Designing a nanobody against the potassium transporter Trk

The site on the potassium transporter Trk from Alicyclobacillus mixes nonpolar side chains with acidic ones across helices, loops and a short strand. A binder has to cover the greasy parts while compensating any polar group that it cuts off from water.

Target sequence: MIGRRSPKTIGVIGAGRFGTGAAEELLNNGHDVLLIDKYAEFLEPYASRCSTAIGDAESIEFLAEAGIKDVDAVINAIGDDETASNHVVINCKDFGLYVMAKAKDATHGKILERLGADHVVYPERDSGIRLARLLTRSAILDMVELYEGVFMMEISAGGELIGRTLDQLDLPRRFGAQVLLIIRGDKTIFSVSATDKVCEGDRIAVQGPAEALQKIARRVELENVRS

Starting nanobody sequence: EVQLVESGGGQVETGGSLRLSCQASGSLSSIDQMAWFRQRPGKEREFVATIFISGGVTTYGSSVKGRFTISRDNAKSTVYLQMNSLKPEDTAVYYCYALRGGSWSWGQGTQVTVSS

Predicted structure:
Amino acid sequence: MIGRRSPKTIGVIGAGRFGTGAAEELLNNGHDVLLIDKYAEFLEPYASRCSTAIGDAESIEFLAEAGIKDVDAVINAIGDDETASNHVVINCKDFGLYVMAKAKDATHGKILERLGADHVVYPERDSGIRLARLLTRSAILDMVELYEGVFMMEISAGGELIGRTLDQLDLPRRFGAQVLLIIRGDKTIFSVSATDKVCEGDRIAVQGPAEALQKIARRVELENVRS
Amino acid sequence: EVQLVESGGGQVETGGSLRLSCQASGSLSSIDQMAWFRQRPGKEREFVATIFISGGVTTYGSSVKGRFTISRDNAKSTVYLQMNSLKPEDTAVYYCYALRGGSWSWGQGTQVTVSS
């Protein structure tokens, strides 16, 4: 028997552009979705692809009956209605669920954190940052926190990195950072060694403190501009 | 596919009452959720009320809470919307929605007109 990945069931509350984007990605990766909104027209395109429910997400009784208390995690995608967004976090945390929440702005994000949201995102600000990086040819492709103060950065190889081995670059001594893997075309070098060389077209994953990773990125970006 | 037939609309004076009916094809026991929406002149459709058929849990839109009551009669495969203390702003076409087997269906709507 071919084994199957165990799908997650994710509650997505709010079927606006953010919520449906999240729902589509989850569905495309083989997960189940429970999509909730008070506007039927936003749910109708998804009715054959996932579970849907119509109602006021501020009601804890509605959320329970719709099946939210039985999902693996919740995305709170309510955009404009801060009061409803806040109540959704409270109600879902009362069910003991992991909650990721969209914030309208920084003040709302602080409120969501104080109410118990496990992770808060700022889609408009984050998109603006991404666009600026694309416009200015930033070498940073992605950067995430792995553990308290430890980050991983995906960066396009460039500048002084090209043509050098990992021991020649000596990132641990110079920056307090370490290359975790090298992505070359459709292959990934997972067991990097001191003699592995960074080549043009490579993407590399580098682990370290955020300041160290940003210093590495700036050096790559400055040399790219000169070249 | 659920076929839904709304009825009970009409003209009523401010402060009056009406009861809308929505008869569903087949048994209500196969329906997960039913809802009422309304579309006021020149406005988008707005949520009015919903009922989960299995548990009987109801919730209401803020503009109608306390005045409207959604209920069901399983034997007649029918959901009702009791509308009390009607106001001119309740004038709208009222639509019934039903969720069965992962699919939403809706009716053609029934007109409610509240005169001042």
């Amino acid at each position: 028997m071919i084994g199957r990945r165990s799908p997650k069931t994710i509650g997505v509350i709010g079927a606006g552009r953010f919520g449906t984007g999240a729902a589509e990605e989850l569905l495309n990766n083989g997960h189940d979705v429970l999509l909730i909104d008070k506007y039927a027209e936003f749910l109708e395109p998804y009715a054959s692809r996932c579970s849907t429910a119509i109602g006021d997400a501020e009601s804890i009784e509605f959320l329970a009956e719709a099946g939210i208390k039985d999902v693996d995690a919740v995305i709170n995608a309510i955009g404009d209605d801060e009061t409803a967004s806040n109540h959704v976090v409270i109600n879902c945390k009362d069910f003991g669920l992991y909650v990721m929440a969209k914030a309208k702005d920084a003040t709302h994000g602080k409120i969501l954190e104080r109410l118990g949201a496990d992770h808060v995102v700022y889609p408009e600000r984050d998109s603006g940052i991404r666009l600026a990086r694309l416009l200015t040819r930033s070498a940073i492709l992605d950067m995430v926190e792995l553990y308290e103060g430890v980050f991983m950065m995906e960066i396009s190889a460039g500048g002084e990195l090209i043509g050098r081995t990992l021991d020649q670059l000596d990132l641990p001594r110079r920056f307090g950072a370490q290359v975790l893997l090298i992505i070359r075309g459709d292959k990934t070098i997972f067991s990097v060694s001191a003699t592995d060389k960074v080549c043009e077209g490579d993407r590399i994953a580098v682990q370290g403190p955020a300041e160290a990773l940003q210093k590495i990125a700036r050096r790559v970006e400055l040399e790219n501009v000169r070249s | 596919e659920v076929q839904l037939v709304e009825s009970g609309g009409g003209q009523v004076e401010t402060g009056g009452s009406l009861r809308l009916s929505c008869q569903a094809s087949g048994s209500l026991s196969s329906i997960d959720q039913m809802a009422w929406f309304r579309q006021r002149p020149g406005k988008e459709r707005e949520f009015v009320a919903t009922i989960f058929i299995s548990g009987g849990v109801t919730t209401y839109g803020s503009s109608v809470k306390g005045r409207f009551t959604i209920s069901r009669d399983n034997a007649k495969s029918t959901v009702y919307l009791q509308m009390n203390s009607l106001k001119p702003e309740d004038t709208a076409v009222y639509y019934c929605y039903a969720l069965r087997g992962g699919s939403w269906s809706w009716g053609q709507g029934t007109q409610v007109t509240v005169s001042s």

All structures and outcomes here are computed, and none has been checked by experiment. Residues are numbered sequentially along each chain, not by an antibody scheme. Each variant is built on the running best, initially the starting design, and its replacements are carried forward only where stated.

1. How does V57P+W104Y compare with the running best? Prediction: It probably underperforms by a wide margin. Binder Val57 in CDR2 lies against target Glu61 and Glu65, while Trp104 in CDR3 hydrogen-bonds to target Thr52 and covers Ala53 and Ile54. The variant has no reliable modelled pose. Proline may distort CDR2, but the two effects cannot be separated.

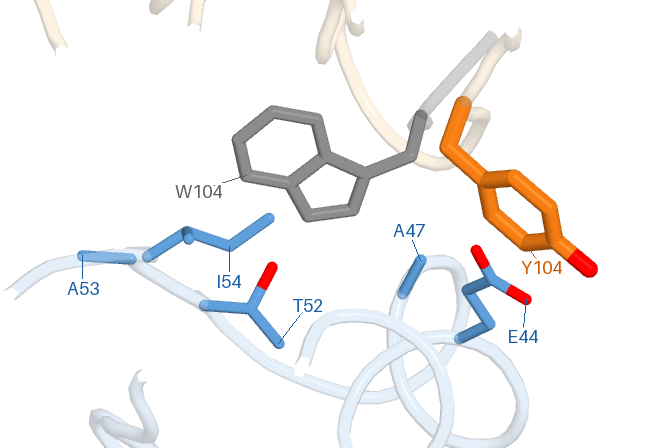
W104Y is shown with the old side chain gray, the new one orange, and target Glu44, Ala47, Thr52, Ala53 and Ile54 blue. Dashes in these pictures mark polar contacts in a single prediction; the text counts only contacts that most of the models share.

2. Would Q33M bind better or worse than the running best? Prediction: Worse. Binder Gln33 in CDR1 rests on target Ile54 and hydrogen-bonds to its backbone. Methionine is similar in length but lacks the polar amide, which may explain why the variant's placement becomes uncertain.

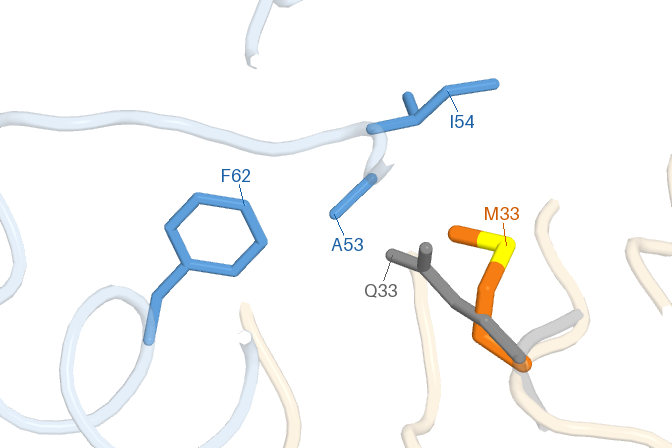
Q33M is overlaid on the earlier pose beside target Ala53, Ile54 and Phe62.

3. Is binding preserved, improved or reduced following R100E+W104H? Prediction: Improved, and both CDR3 replacements are kept. Binder position 100 makes no lasting contact as arginine or glutamate. His104 gives up tryptophan's contacts with the target strand and leans on target Glu44. These contacts do not readily explain the gain, and neither replacement can be credited alone.

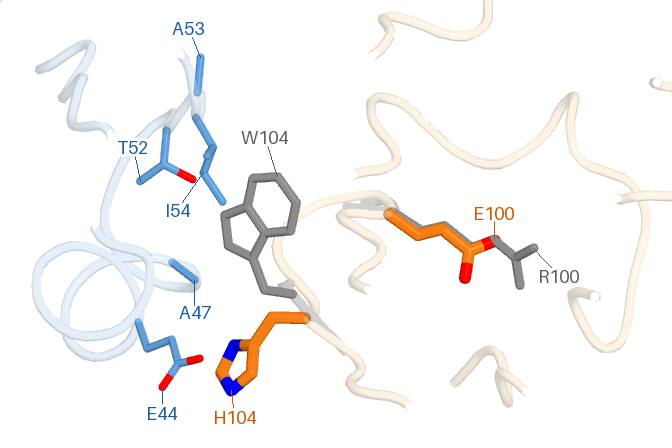
R100E+W104H appears with target Glu44, Ala47, Thr52, Ala53 and Ile54.

4. How does T59F affect the binder? Prediction: It probably falls far behind the running best. Binder Thr59 in CDR2 sits against target Gly55, Asp56 and Phe62. With phenylalanine, no dependable pose emerges, suggesting too little room for a ring beside this target loop.

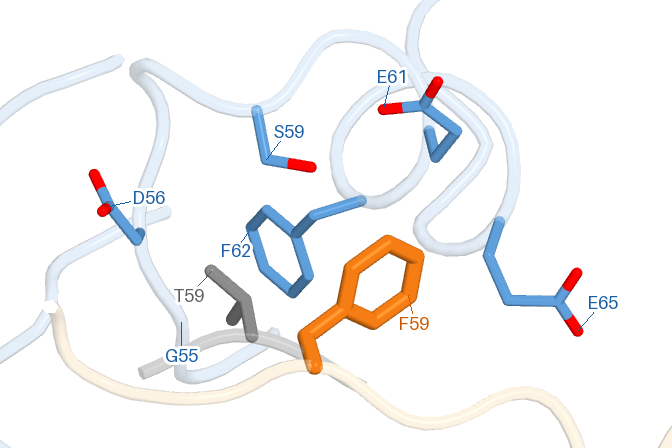
T59F is shown near target Gly55, Asp56, Ser59 and Phe62.

5. Would V57T bind better or worse than the running best? Prediction: Better, so it is carried forward. Binder Thr57 keeps valine's packing against target Glu61 and Glu65, and adds hydrogen bonds to Glu65 from its side chain and backbone. Threonine has nearly valine's shape, so it plausibly gives the carboxylate a partner without disturbing the fit.

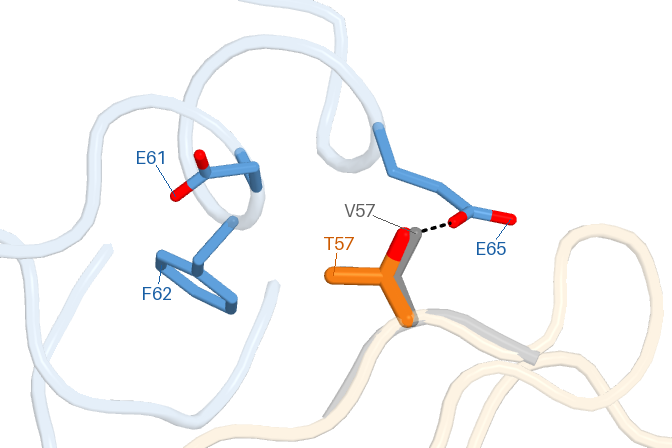
V57T appears beside target Glu61, Phe62 and Glu65.

6. Is binding preserved, improved or reduced following T59W+L99K? Prediction: Greatly reduced. Binder Thr59 contacts target Asp56 and Phe62, while Leu99 in CDR3 only grazes target Thr52 and Ala53. The variant cannot be placed reliably. Crowding by tryptophan would agree with T59F, although a partly buried lysine could also be costly.

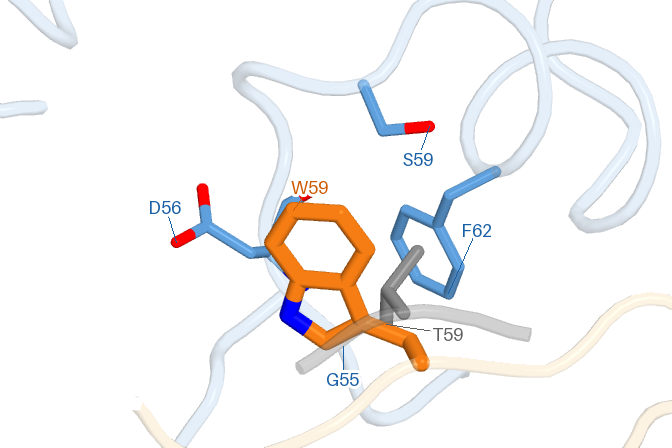
T59W is shown with target Gly55, Asp56, Ser59 and Phe62.

7. How does F52M+G55R compare with the running best? Prediction: It probably performs far worse. In the binder's CDR2, Phe52 covers target Phe62, Glu65 and Ala66, and the backbone of binder Gly55 hydrogen-bonds to Glu65. Arginine might seem suited to this acidic helix, yet no convincing pose remains. Either replacement could be responsible.

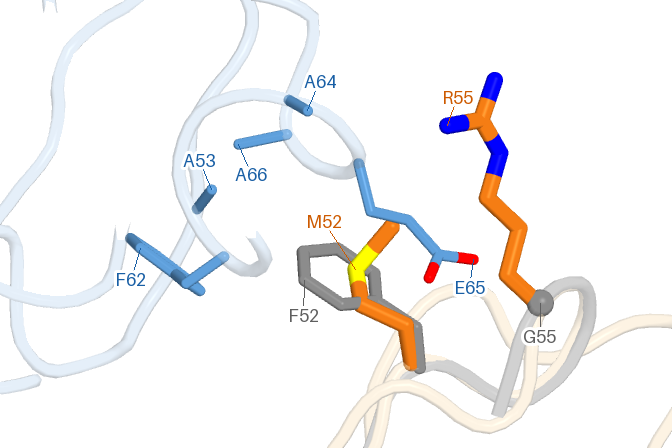
F52M+G55R is overlaid on the earlier pose near target Phe62, Glu65 and Ala66.

8. Would F52M alone bind better or worse than the running best? Prediction: Worse. Binder Met52 still reaches target Phe62 and Glu65 but loses Ala66. Elsewhere, binder Thr57 gains packing against Phe62, and hydrogen bonds form from the binder's Gly56 backbone to Glu65 and from Thr59 to the target's Asp56 backbone. These do not compensate, so the flat ring probably fits the helix better than a flexible chain.

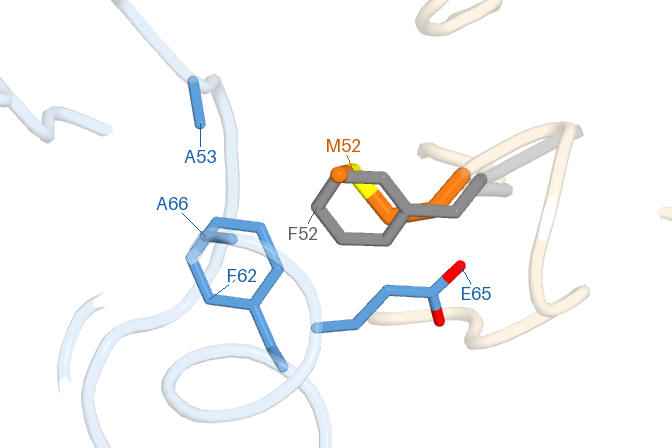
F52M appears with target Ala53, Phe62, Glu65 and Ala66.

9. Is binding preserved, improved or reduced following G102F? Prediction: Sharply reduced. Binder Gly102 in CDR3 only brushes target Ala47 and Ser48, and phenylalanine leaves the pose unresolved. A rigid ring may crowd the target helix or alter the binder loop.

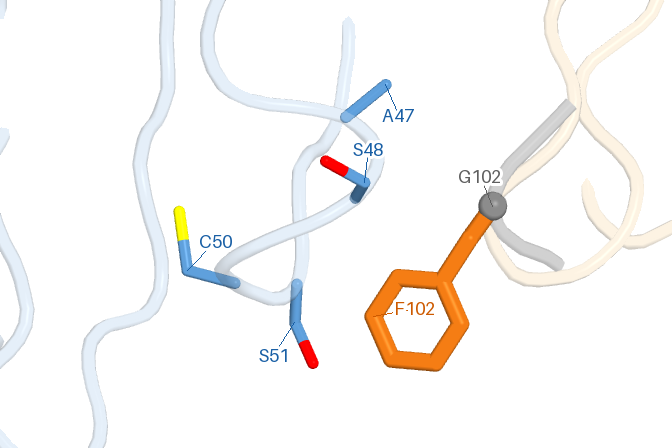
G102F is shown near target Ala47, Ser48, Cys50 and Ser51.

10. How does G55L affect the binder? Prediction: It probably trails the running best by far. Binder Gly55 bonds to target Glu65 through its backbone, whereas the leucine variant finds no trustworthy pose. This turn may need backbone angles or a close approach that glycine allows, which would also fit variant 7.

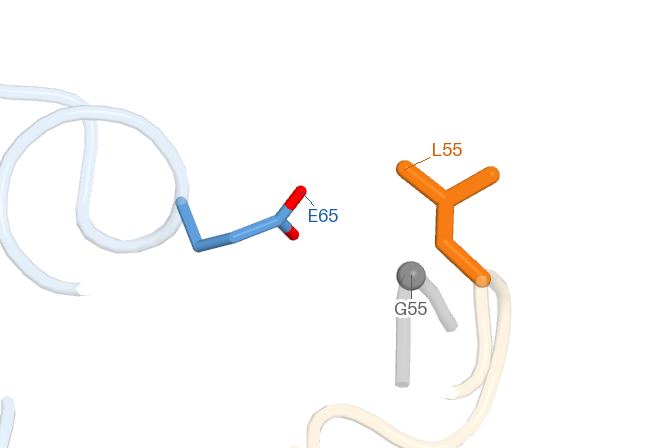
G55L appears beside target Glu65.

11. Would T50P+G56M bind better or worse than the running best? Prediction: Far worse. In CDR2, binder Thr50 lightly touches target Ile54 and Gly55, and binder Gly56 skims target Glu65. No reliable placement follows. Such faint contacts explain little, and either replacement may instead disturb the shape of CDR2.

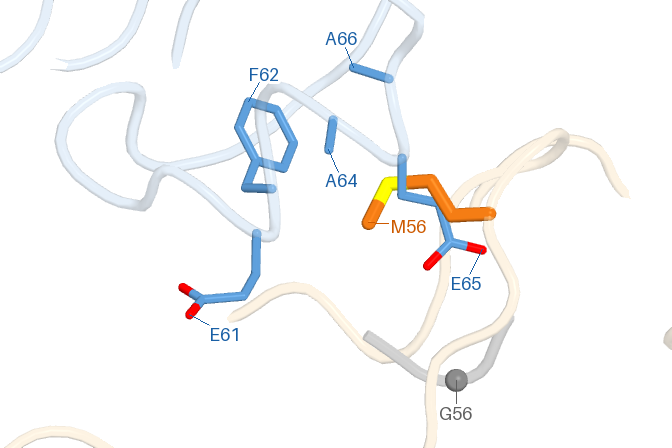
G56M is overlaid on the earlier pose near target Glu61, Phe62 and Glu65.

12. Is binding preserved, improved or reduced following L99I? Prediction: Greatly improved, making this the running best. Where binder Leu99 only grazes target Thr52 and Ala53, Ile99 settles against target Ile54. Binder His104 also gains packing and a hydrogen bond with Thr52. Moving the branch closer to the backbone seems to improve the nonpolar fit and help seat CDR3.

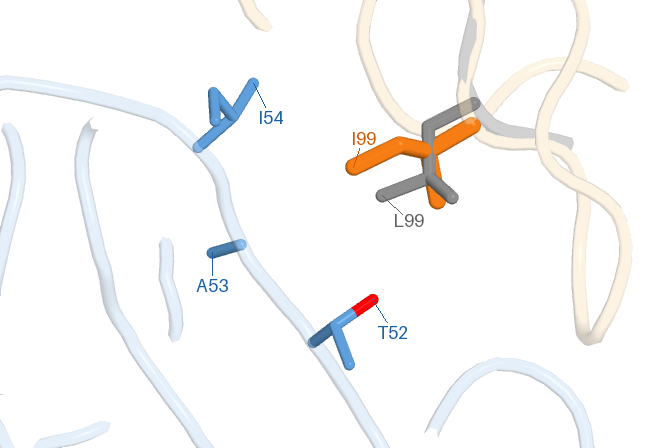
L99I is shown with target Thr52, Ala53 and Ile54.

13. How does Y97R compare with the running best? Prediction: It probably underperforms severely. Binder Tyr97 in CDR3 lies on target Ala40 and Ile54, and the arginine variant has no credible pose. These nonpolar partners presumably suit an aromatic ring and offer little to a charge.

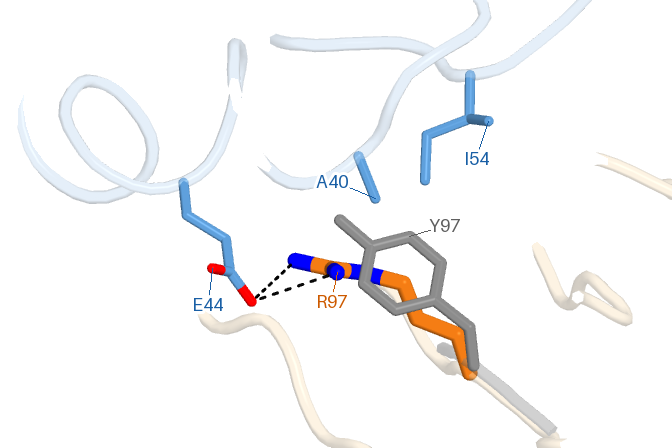
Y97R appears with target Ala40, Glu44 and Ile54.

14. Would Q33E+T57V bind better or worse than the running best? Prediction: Worse. Binder Glu33 retains the modelled packing and backbone hydrogen bond with target Ile54, while binder Phe47 gains contact with Ile54 and Thr50 loses it. Val57 keeps its packing but forfeits the hydrogen bonds to target Glu65. Variant 5 suggests that this loss matters, though Glu33 may contribute.

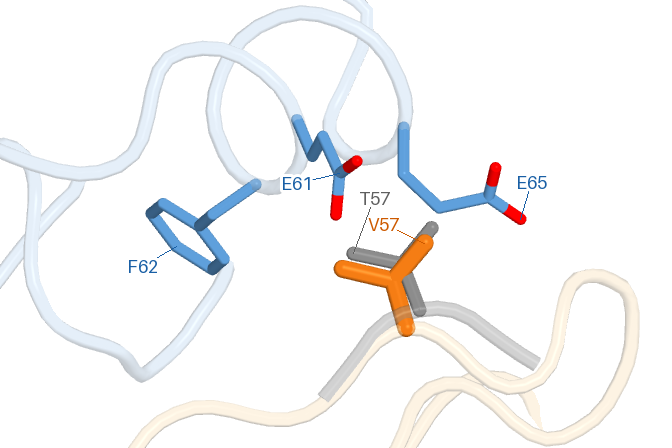
T57V is shown beside target Glu61, Phe62 and Glu65.

15. Is binding preserved, improved or reduced following F52M+G102K? Prediction: Reduced. Binder Met52 keeps phenylalanine's partners this time, and Lys102 reaches target Ser48 and Cys50. Binder Phe47 shifts from target Gly55 to Ile54, which binder Thr50 releases. Binder Gly56 gains a backbone hydrogen bond to target Glu65, and Trp106 gains packing against target Glu44. The contacts alone do not explain the decline, but it agrees with variant 8.

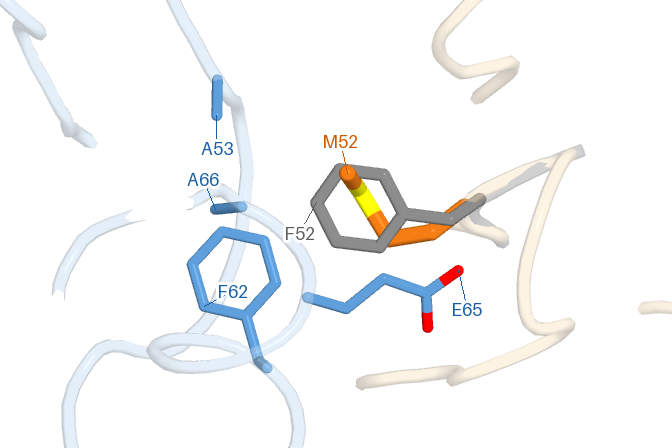
F52M is shown near target Ala53, Phe62, Glu65 and Ala66.

16. How does T59D+I99R affect the binder? Prediction: It probably falls far short of the running best. Binder Thr59 now hydrogen-bonds to the backbone of target Asp56 and touches Phe62, while Ile99 covers target Ile54. The variant lacks a dependable pose. Aspartate beside an acidic residue and arginine against a nonpolar one are both plausible causes.

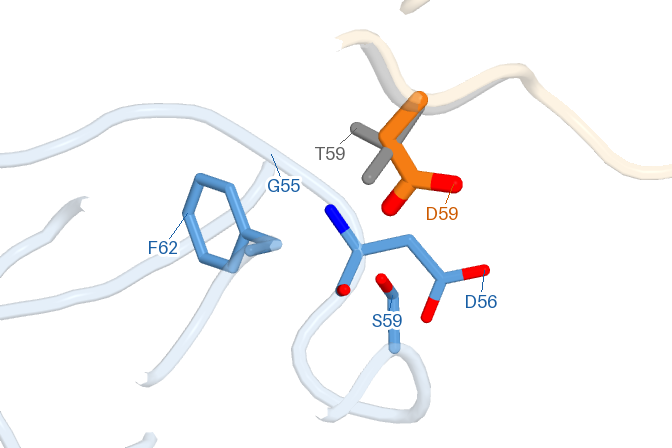
T59D is overlaid on the earlier pose near target Gly55, Asp56, Ser59 and Phe62.

17. Would G55D+Y97S bind better or worse than the running best? Prediction: Far worse. Binder Gly55 supplies a backbone hydrogen bond to target Glu65, and Tyr97 covers target Ala40 and Ile54. With both replaced, the placement is uncertain. Aspartate may strain the turn or repel Glu65, and serine may be too small to fill the ring's space.

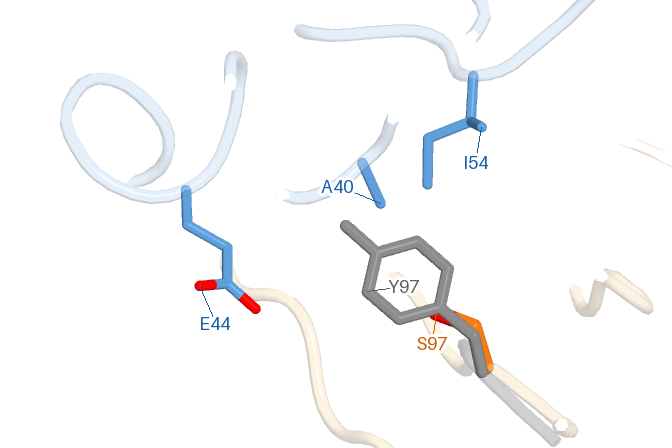
Y97S appears with target Ala40, Glu44 and Ile54.

The overall best is variant 12, which carries V57T+L99I+R100E+W104H. It has a confidently modelled interface and is predicted to bind far better than the starting design.

Final sequence: EVQLVESGGGQVETGGSLRLSCQASGSLSSIDQMAWFRQRPGKEREFVATIFISGGTTTYGSSVKGRFTISRDNAKSTVYLQMNSLKPEDTAVYYCYAIEGGSHSWGQGTQVTVSS

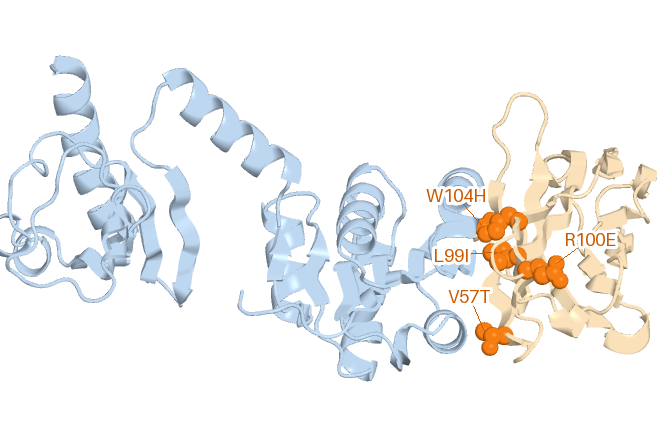
The final complex shows the target in pale blue and the binder in pale orange, with side chains that differ from the start as orange spheres.

The predictions favor a binder that surrounds target Ile54 with Gln33, Phe37, Thr50, Tyr97 and Ile99. Within this group, they prefer a hydrogen-bonding side chain at 33, an aromatic ring at 97 and isoleucine over leucine at 99. Nearby, binder His104 hydrogen-bonds to target Thr52, although its replacement is tested only alongside R100E. The framework adds Phe47 against target Lys38 and Gly55, and Trp106 bonded to target Glu44, with no alternatives tried.

Around target Phe62 and Glu65, the predictions favor phenylalanine at binder position 52, glycine at 55, and small hydroxyl-bearing threonines at 57 and 59. They argue against large rings at binder positions 59 and 102, methionine at 33 or 52, replacing the glycine at 55, and positive charge facing target Ile54. Proline in CDR2 is also suspect, though it appears only in paired replacements. The clearest predicted gains come from keeping a side chain's size while adjusting its branching or adding a well-placed hydroxyl.